Fitting a nanobody to the helical face of a DUF6922 protein

A surface that mixes oily and charged groups poses a chemical problem: a binder must cover the hydrocarbon without leaving polar atoms stranded, away from water and without partners. The target here, a DUF6922 domain-containing protein from Bacteroidota, presented such a surface, with leucines and aromatic rings lying among arginine, lysine and the backbone of a short loop. All structures and binding effects described here were computed, not measured.

Target sequence: MDLPIRKELFWDINAAELDPVKHRRLIIERVFSLGTLDELRVILQFYGKEIIREEIMKVGYLDPKTFSFVVSYLKIPKTKMTCYIRKQLRPQHWT

Starting nanobody: QVQLVESGGGSVQAGGSLRLSCAASGSTSSILAKAWFRQAPGKGREGVAVIFLGRTYYDAVKGRFTISQDNAKNTLYLQMNSLKPEDTAMYYCAASADPSVIFGIFRSKDYDYWGQGTQVTVSS

Predicted complex (target, then binder):
Amino acid sequence: MDLPIRKELFWDINAAELDPVKHRRLIIERVFSLGTLDELRVILQFYGKEIIREEIMKVGYLDPKTFSFVVSYLKIPKTKMTCYIRKQLRPQHWT
Amino acid sequence: QVQLVESGGGSVQAGGSLRLSCAASGSTSSILAKAWFRQAPGKGREGVAVIFLGRTYYDAVKGRFTISQDNAKNTLYLQMNSLKPEDTAMYYCAASADPSVIFGIFRSKDYDYWGQGTQVTVSS
């Protein structure tokens, strides 16, 4: 893979098979969850807003700060985010 | 719609410590980045420390300053240790609700909200 993203983020795939087009959803999900600031900038630049918007809406979990950034940067309604919908359906946690 | 008020500045001898506080009020839920900047007389504002996406970032003060926050109190902190005369400056709390800040977390132009500043003076 030609992107400057640590291969350690993809422990479940043979590095020779990792492809930025085929595995774009996995790459986007892993970098938003575990990536450095520089790696995040790389995928924002490489994929562009349209591709990232399309894939990130399908991700099952984002931490609250990343979620807020994504909704703001990509202008996605909260109700279109899978991770938001799944959180609304979860039982109430102990506070 | 966000107000920022700094406190904790003052005069200290070189090698000393200070802790700055920044109380935030208003519509803080939209804030994506929180930062400390400083400005010495006759110079531009320079970024010191940033909290962005739950992580901390530092410029020019490596290992001596620590940024932290208390979300329950809507307060941002800067712990300054091993102070040097070159740290003498007006220190500003800043916040951004603009997601473009991701590309310039230390650039003052990417921050929407600013406090009035608190003076730190380090004597030799």

Residues are numbered sequentially along each chain, not by an antibody scheme. Every change was made in the binder, on the best design so far.

The first trial was D112Q, at a CDR3 position with no steady target contact. Grafting it onto the starting design improved the predicted grip, and it was kept. The glutamine made no steady contact either, so the contacts did not explain the gain.

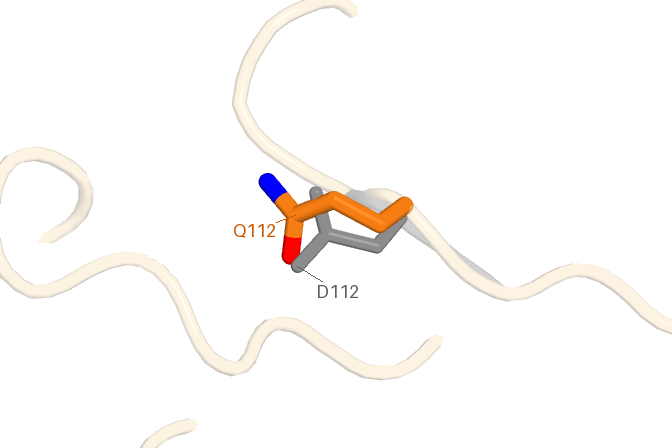
D112Q is shown with no target residue near enough to draw; close-ups color the old side chain gray, the new one orange and target residues blue. The close-ups each come from a single predicted structure, whose polar contacts are dashed; the discussion ignores those that don't recur across predictions.

Trial 2 was Y57L/I102T. Y57 in CDR2 lay against target L37, while I102 in CDR3 touched target L37, L40 and F69 and hydrogen-bonded through its backbone to R41. Predicted binding deteriorated sharply, and no reliable pose emerged. Threonine may have been too small and polar for that oily patch, though Y57L could also have contributed.

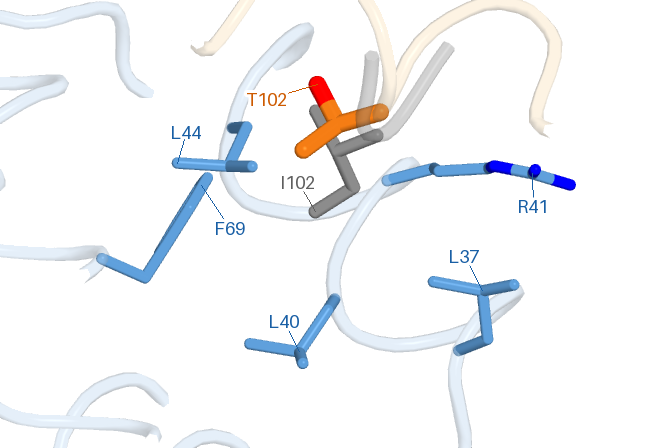
I102T is overlaid on the earlier pose, among target L37, L40, R41, L44 and F69.

Trial 3, F52Y/R55E, altered CDR2, where F52 rested on target L37 and F69 and R55 hydrogen-bonded to the backbone of target G35. Computed affinity turned out far lower, with no dependable placement. Glutamate cannot donate a hydrogen bond as arginine does, and tyrosine may have pushed a hydroxyl into nonpolar surroundings.

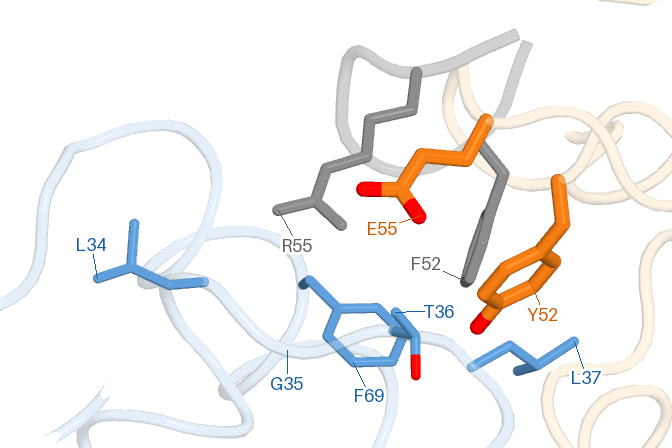
F52Y/R55E is shown beside target L34, G35, T36, L37 and F69.

Consider trial 4, I102L/K109E, which replaced the isoleucine on the target's oily patch and a CDR3 lysine with no steady contact. It greatly worsened modelled binding. L102 kept the old contacts and added target Y73, but binder F103 lost target R41, L44 and Q45, and binder R55 came near the like-charged target R6. Leucine's different branching may have displaced its neighbor, although the charge reversal at 109 was not tested alone.

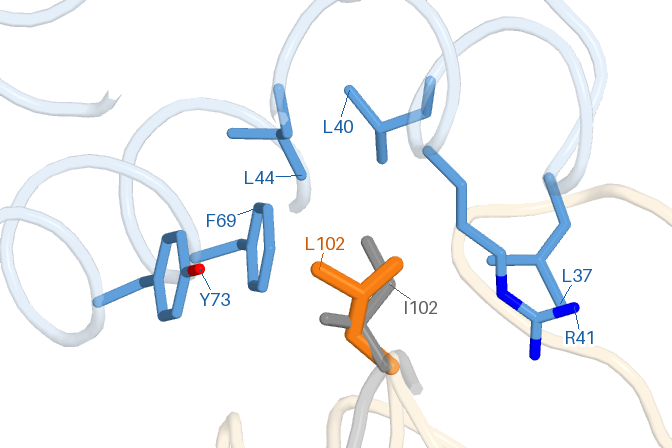
I102L is shown among target L37, L40, R41, L44, F69 and Y73.

Trial 5, R55T/I102L, combined the same leucine with replacement of the arginine bonded to target G35. Predicted engagement waned severely, and the binder found no trustworthy pose. Threonine was probably too short to reach the target's loop, and leucine may again have fitted poorly.

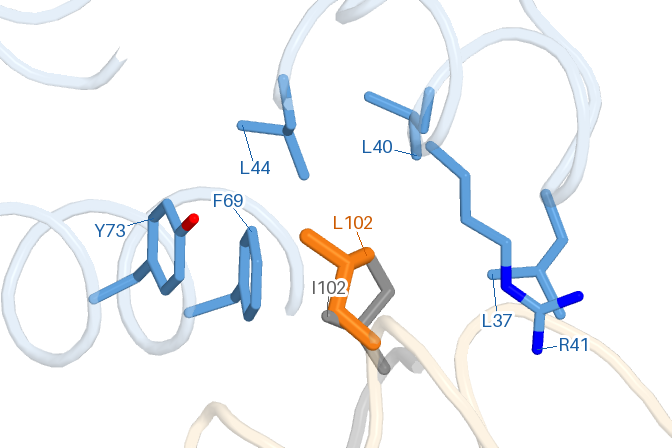
I102L is laid onto the earlier pose, near target L37, L40, R41, L44, F69 and Y73.

Trial 6 was L53F/P99V. L53 in CDR2 touched target K65 and F69, and P99 in CDR3 sat on target F69, S72 and Y73. What the pair did to predicted binding was reduce it greatly, leaving the pose uncertain. A larger ring at 53 could have crowded the helix, while losing proline could have loosened CDR3.

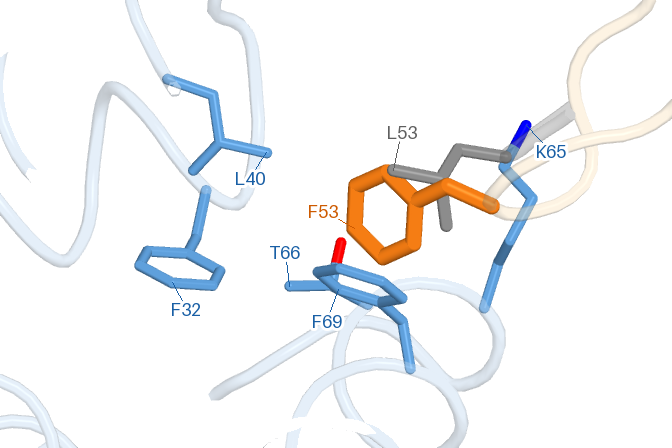
L53F is shown near target F32, L40, K65, T66 and F69.

Trial 7, L32F/Y57Q, changed a CDR1 leucine touching target S68 and F69 and the tyrosine on target L37. Grafting these onto the best design so far tightened its predicted grip, and both were carried forward. Binder F32 extended its contacts to target S72, and Q57 stayed on target L37 while hydrogen-bonding to R41. Binder I31 gained a backbone hydrogen bond to target K65, and R55 gained bonds to the backbone of target V31 and F32, although binder F103 lost target Y73. The broader ring and slimmer amide plausibly let the binder seat more closely.

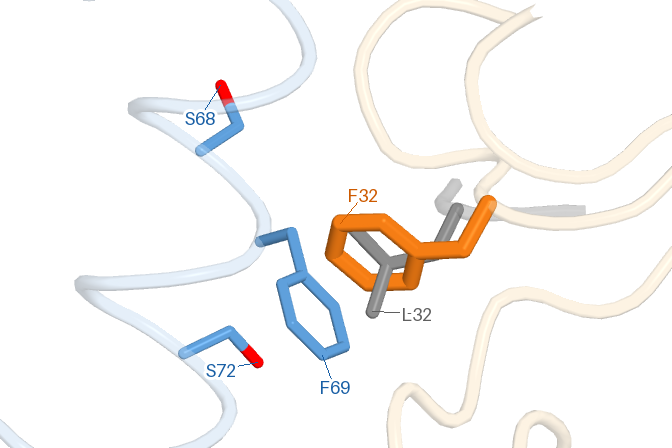
L32F is shown against target S68, F69 and S72.

Trial 8 was F52V/F103T. F52 lay on target L37 and F69, and F103 in CDR3 on target R41, L44 and Q45. Modelled binding fell steeply. V52 retained only target L37, T103 merely grazed target R41 and Y73, and binder Q57 lost its contacts. Both replacements were probably too short to fill the space left by the rings.

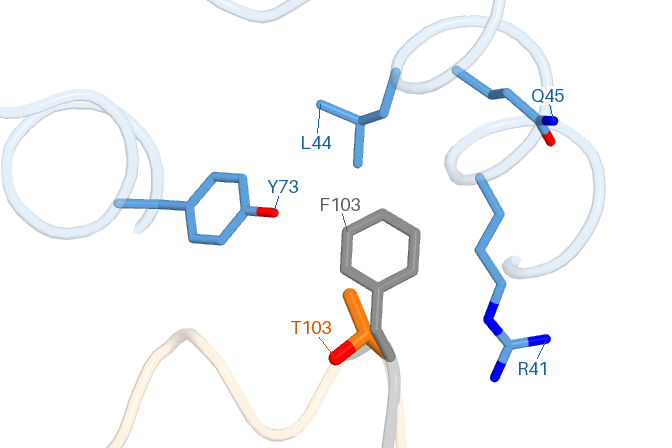
F103T is shown near target R41, L44, Q45 and Y73.

Trial 9, K34T/D110Y, changed CDR1 and CDR3 residues that had no lasting contact with the target. Predicted affinity turned out about the same, and the pair was not kept. Neither new residue made steady contact, which probably explains the indifference.

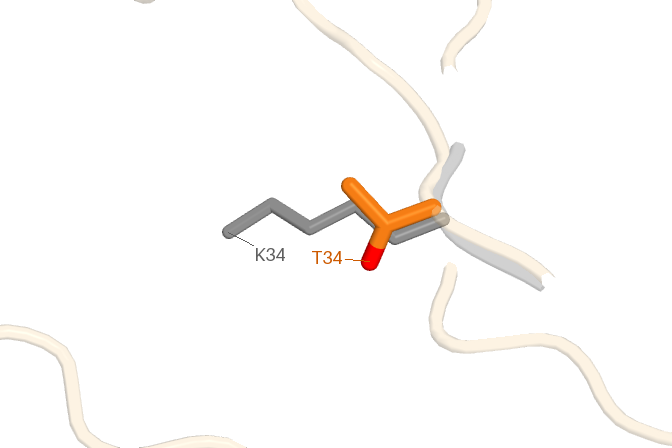
K34T is shown with no target residue close enough to draw.

Consider trial 10, Q57Y/D110N, which replaced the glutamine touching target L37 and R41, along with the noncontacting aspartate. It worsened predicted binding. Y57 lay on target L37 and bonded to its backbone, but the bond to R41 vanished, as did the bonds that binder I31 and R55 had gained in trial 7. R55 also approached target R6. Since position 110 had tolerated tyrosine, the likelier cause was the loss of Q57, which seemed to support hydrogen bonds beyond its own.

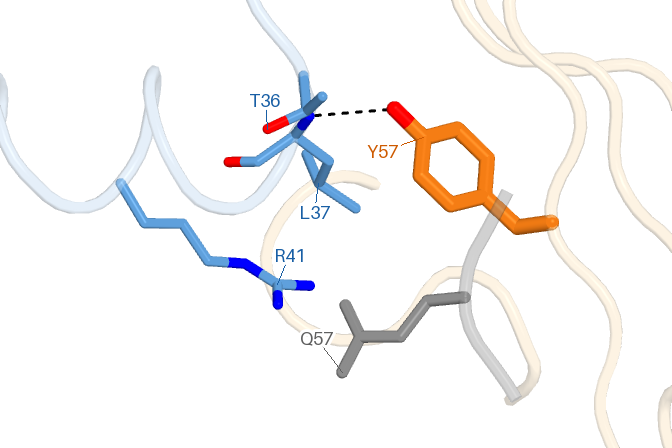
Q57Y is shown beside target T36, L37 and R41.

Trial 11 was R55L/P99V. R55 now bonded to the backbone of target V31, F32 and G35 and rested on T36 and L37, while P99 covered target F69, S72 and Y73. Computed engagement dropped markedly. V99 preserved the proline's contacts and L55 still touched target T36 and L37, but the arginine's hydrogen bonds were gone. This suggested that hydrocarbon alone could not satisfy the target's backbone, though lost proline rigidity may also have mattered.

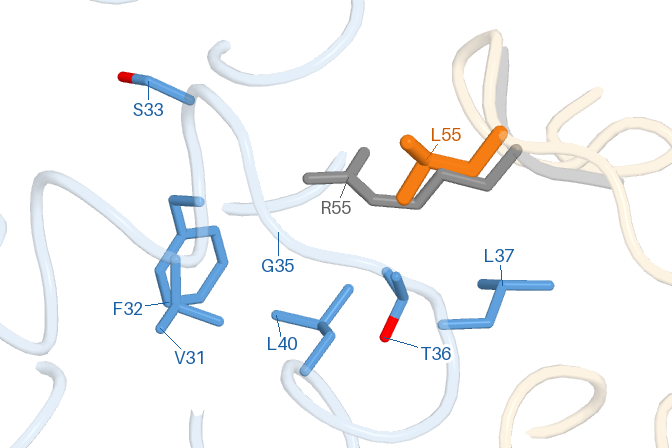
R55L is shown by target V31, F32, S33, G35, T36, L37 and L40.

Trial 12, R55S/P99F, replaced the same loop-binding arginine and helix-facing proline. The predicted effect was to reduce binding drastically, with no convincing pose. Serine lacks arginine's reach, and phenylalanine may have been too bulky beside the target's rings.

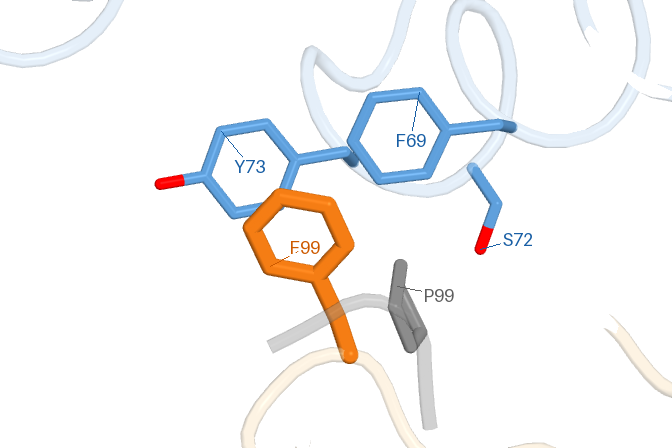
P99F is overlaid on the earlier pose, against target F69, S72 and Y73.

Trial 13 was F52Y/I102N, at residues that shared target L37 and F69, with I102 also touching target L40 and R41. Grafting the pair onto the best design so far greatly loosened its predicted grip, and no placement was reliable. Both changes brought polar groups to a hydrophobic patch, where they probably lacked partners.

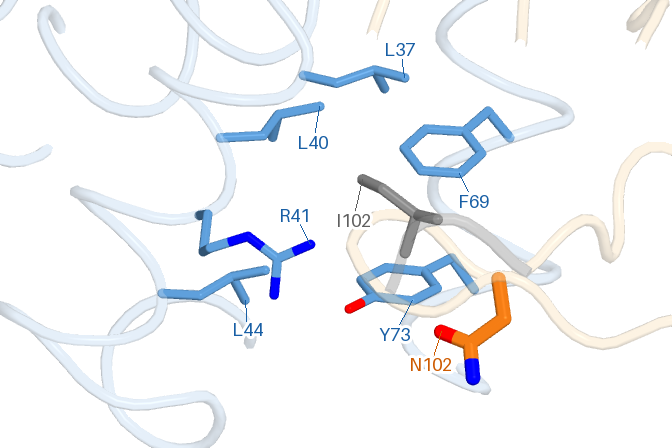
I102N is shown among target L37, L40, R41, L44, F69 and Y73.

Trial 14, P99A/S100V, changed the proline on target F69, S72 and Y73 and a neighbor that only brushed Y73. Predicted binding deteriorated. Both new residues kept the old contacts, so these did not explain the decline. Proline restricts the backbone, and its job may have been partly to hold CDR3 in shape.

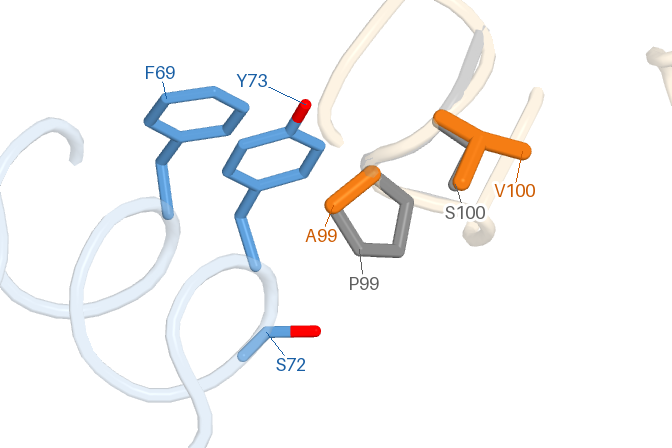
P99A/S100V is shown against target F69, S72 and Y73.

Trial 15 was I31Q/I105Q. The backbone of I31 in CDR1 bonded to target K65, and I105 in CDR3 lightly touched target R41. Modelled affinity turned out much lower. The pose shifted: Q31 just grazed target S72, Q105 had no steady contact, and binder F32 left target S68, F69 and S72, while binder F103 gained target L37 and L40. The isoleucines may have helped position the loops despite their modest contacts.

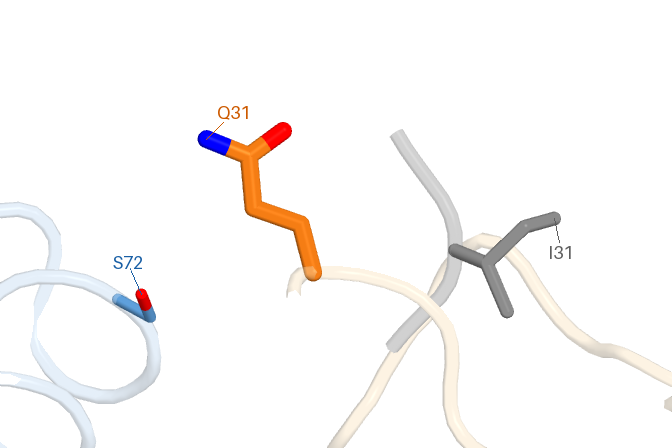
I31Q is shown near target S72, with the old binder laid onto the new pose.

Consider trial 16, F52M/F103W, which replaced the ring on target L37 and F69 and the ring on target R41, L44 and Q45. It improved predicted binding, and both changes were kept. M52 and W103 retained those contacts, and W103 added packing and a hydrogen bond to target Y73, although binder Q57 and I102 came off target L37. Tryptophan offers a wider ring with an NH donor, and methionine is long, flexible and nonpolar, so either or both could have helped.

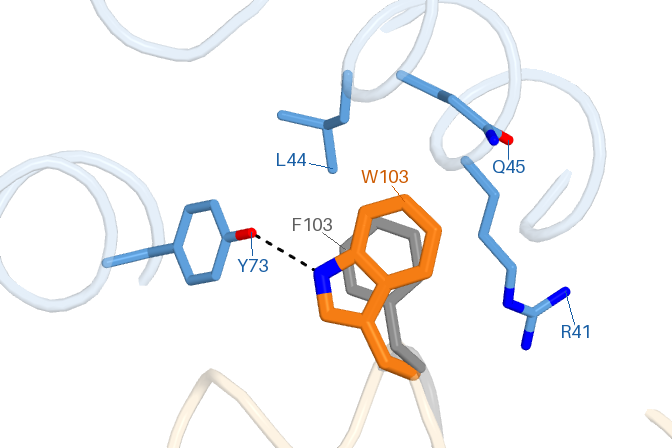
F103W is shown against target R41, L44, Q45 and Y73.

Trial 17 was L53G/I102E. L53 touched target K65 and F69, while I102 touched target R41 and F69 and bonded to R41 through its backbone. Predicted engagement waned sharply, and no credible pose remained. Glycine removed a packing side chain, and glutamate probably placed charge against hydrocarbon, a cost that nearby target R41 may not have repaid.

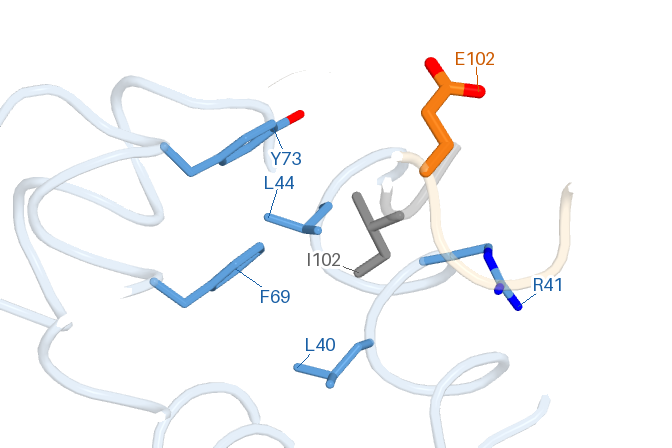
I102E is laid onto the earlier pose, among target L40, R41, L44, F69 and Y73.

The best design overall came from trial 16. It carried L32F/F52M/Y57Q/F103W/D112Q and was predicted to bind far better than the start, with a confidently modelled interface.

Final nanobody: QVQLVESGGGSVQAGGSLRLSCAASGSTSSIFAKAWFRQAPGKGREGVAVIMLGRTQYDAVKGRFTISQDNAKNTLYLQMNSLKPEDTAMYYCAASADPSVIWGIFRSKDYQYWGQGTQVTVSS

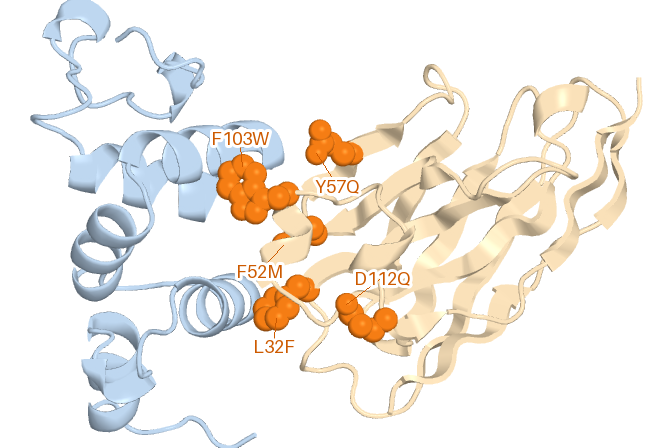
The final complex shows the target in pale blue, the binder in pale orange and the side chains that differ from the start as orange spheres.

The predictions favored a binder that covered target F69 with nonpolar side chains: phenylalanine at 32, methionine at 52, leucine at 53, proline at 99 and isoleucine at 102. Around that core they favored hydrogen-bonding groups with enough reach. Binder R55 met the backbone of target V31, F32 and G35, Q57 met target D38 and R41, and W103 spanned target R41, L44 and Q45 while bonding to Y73. The backbones of binder I31 and I102 added bonds to target K65 and R41.

The predictions disfavored variants with polar groups at 52 or 102, short side chains at 52, 53 or 103, or glutamines at 31 and 105. Every variant that replaced R55, L53, P99 or I102 also fared worse, even with leucine for isoleucine. Because these changes came in pairs, the preferences for individual positions remain inferences.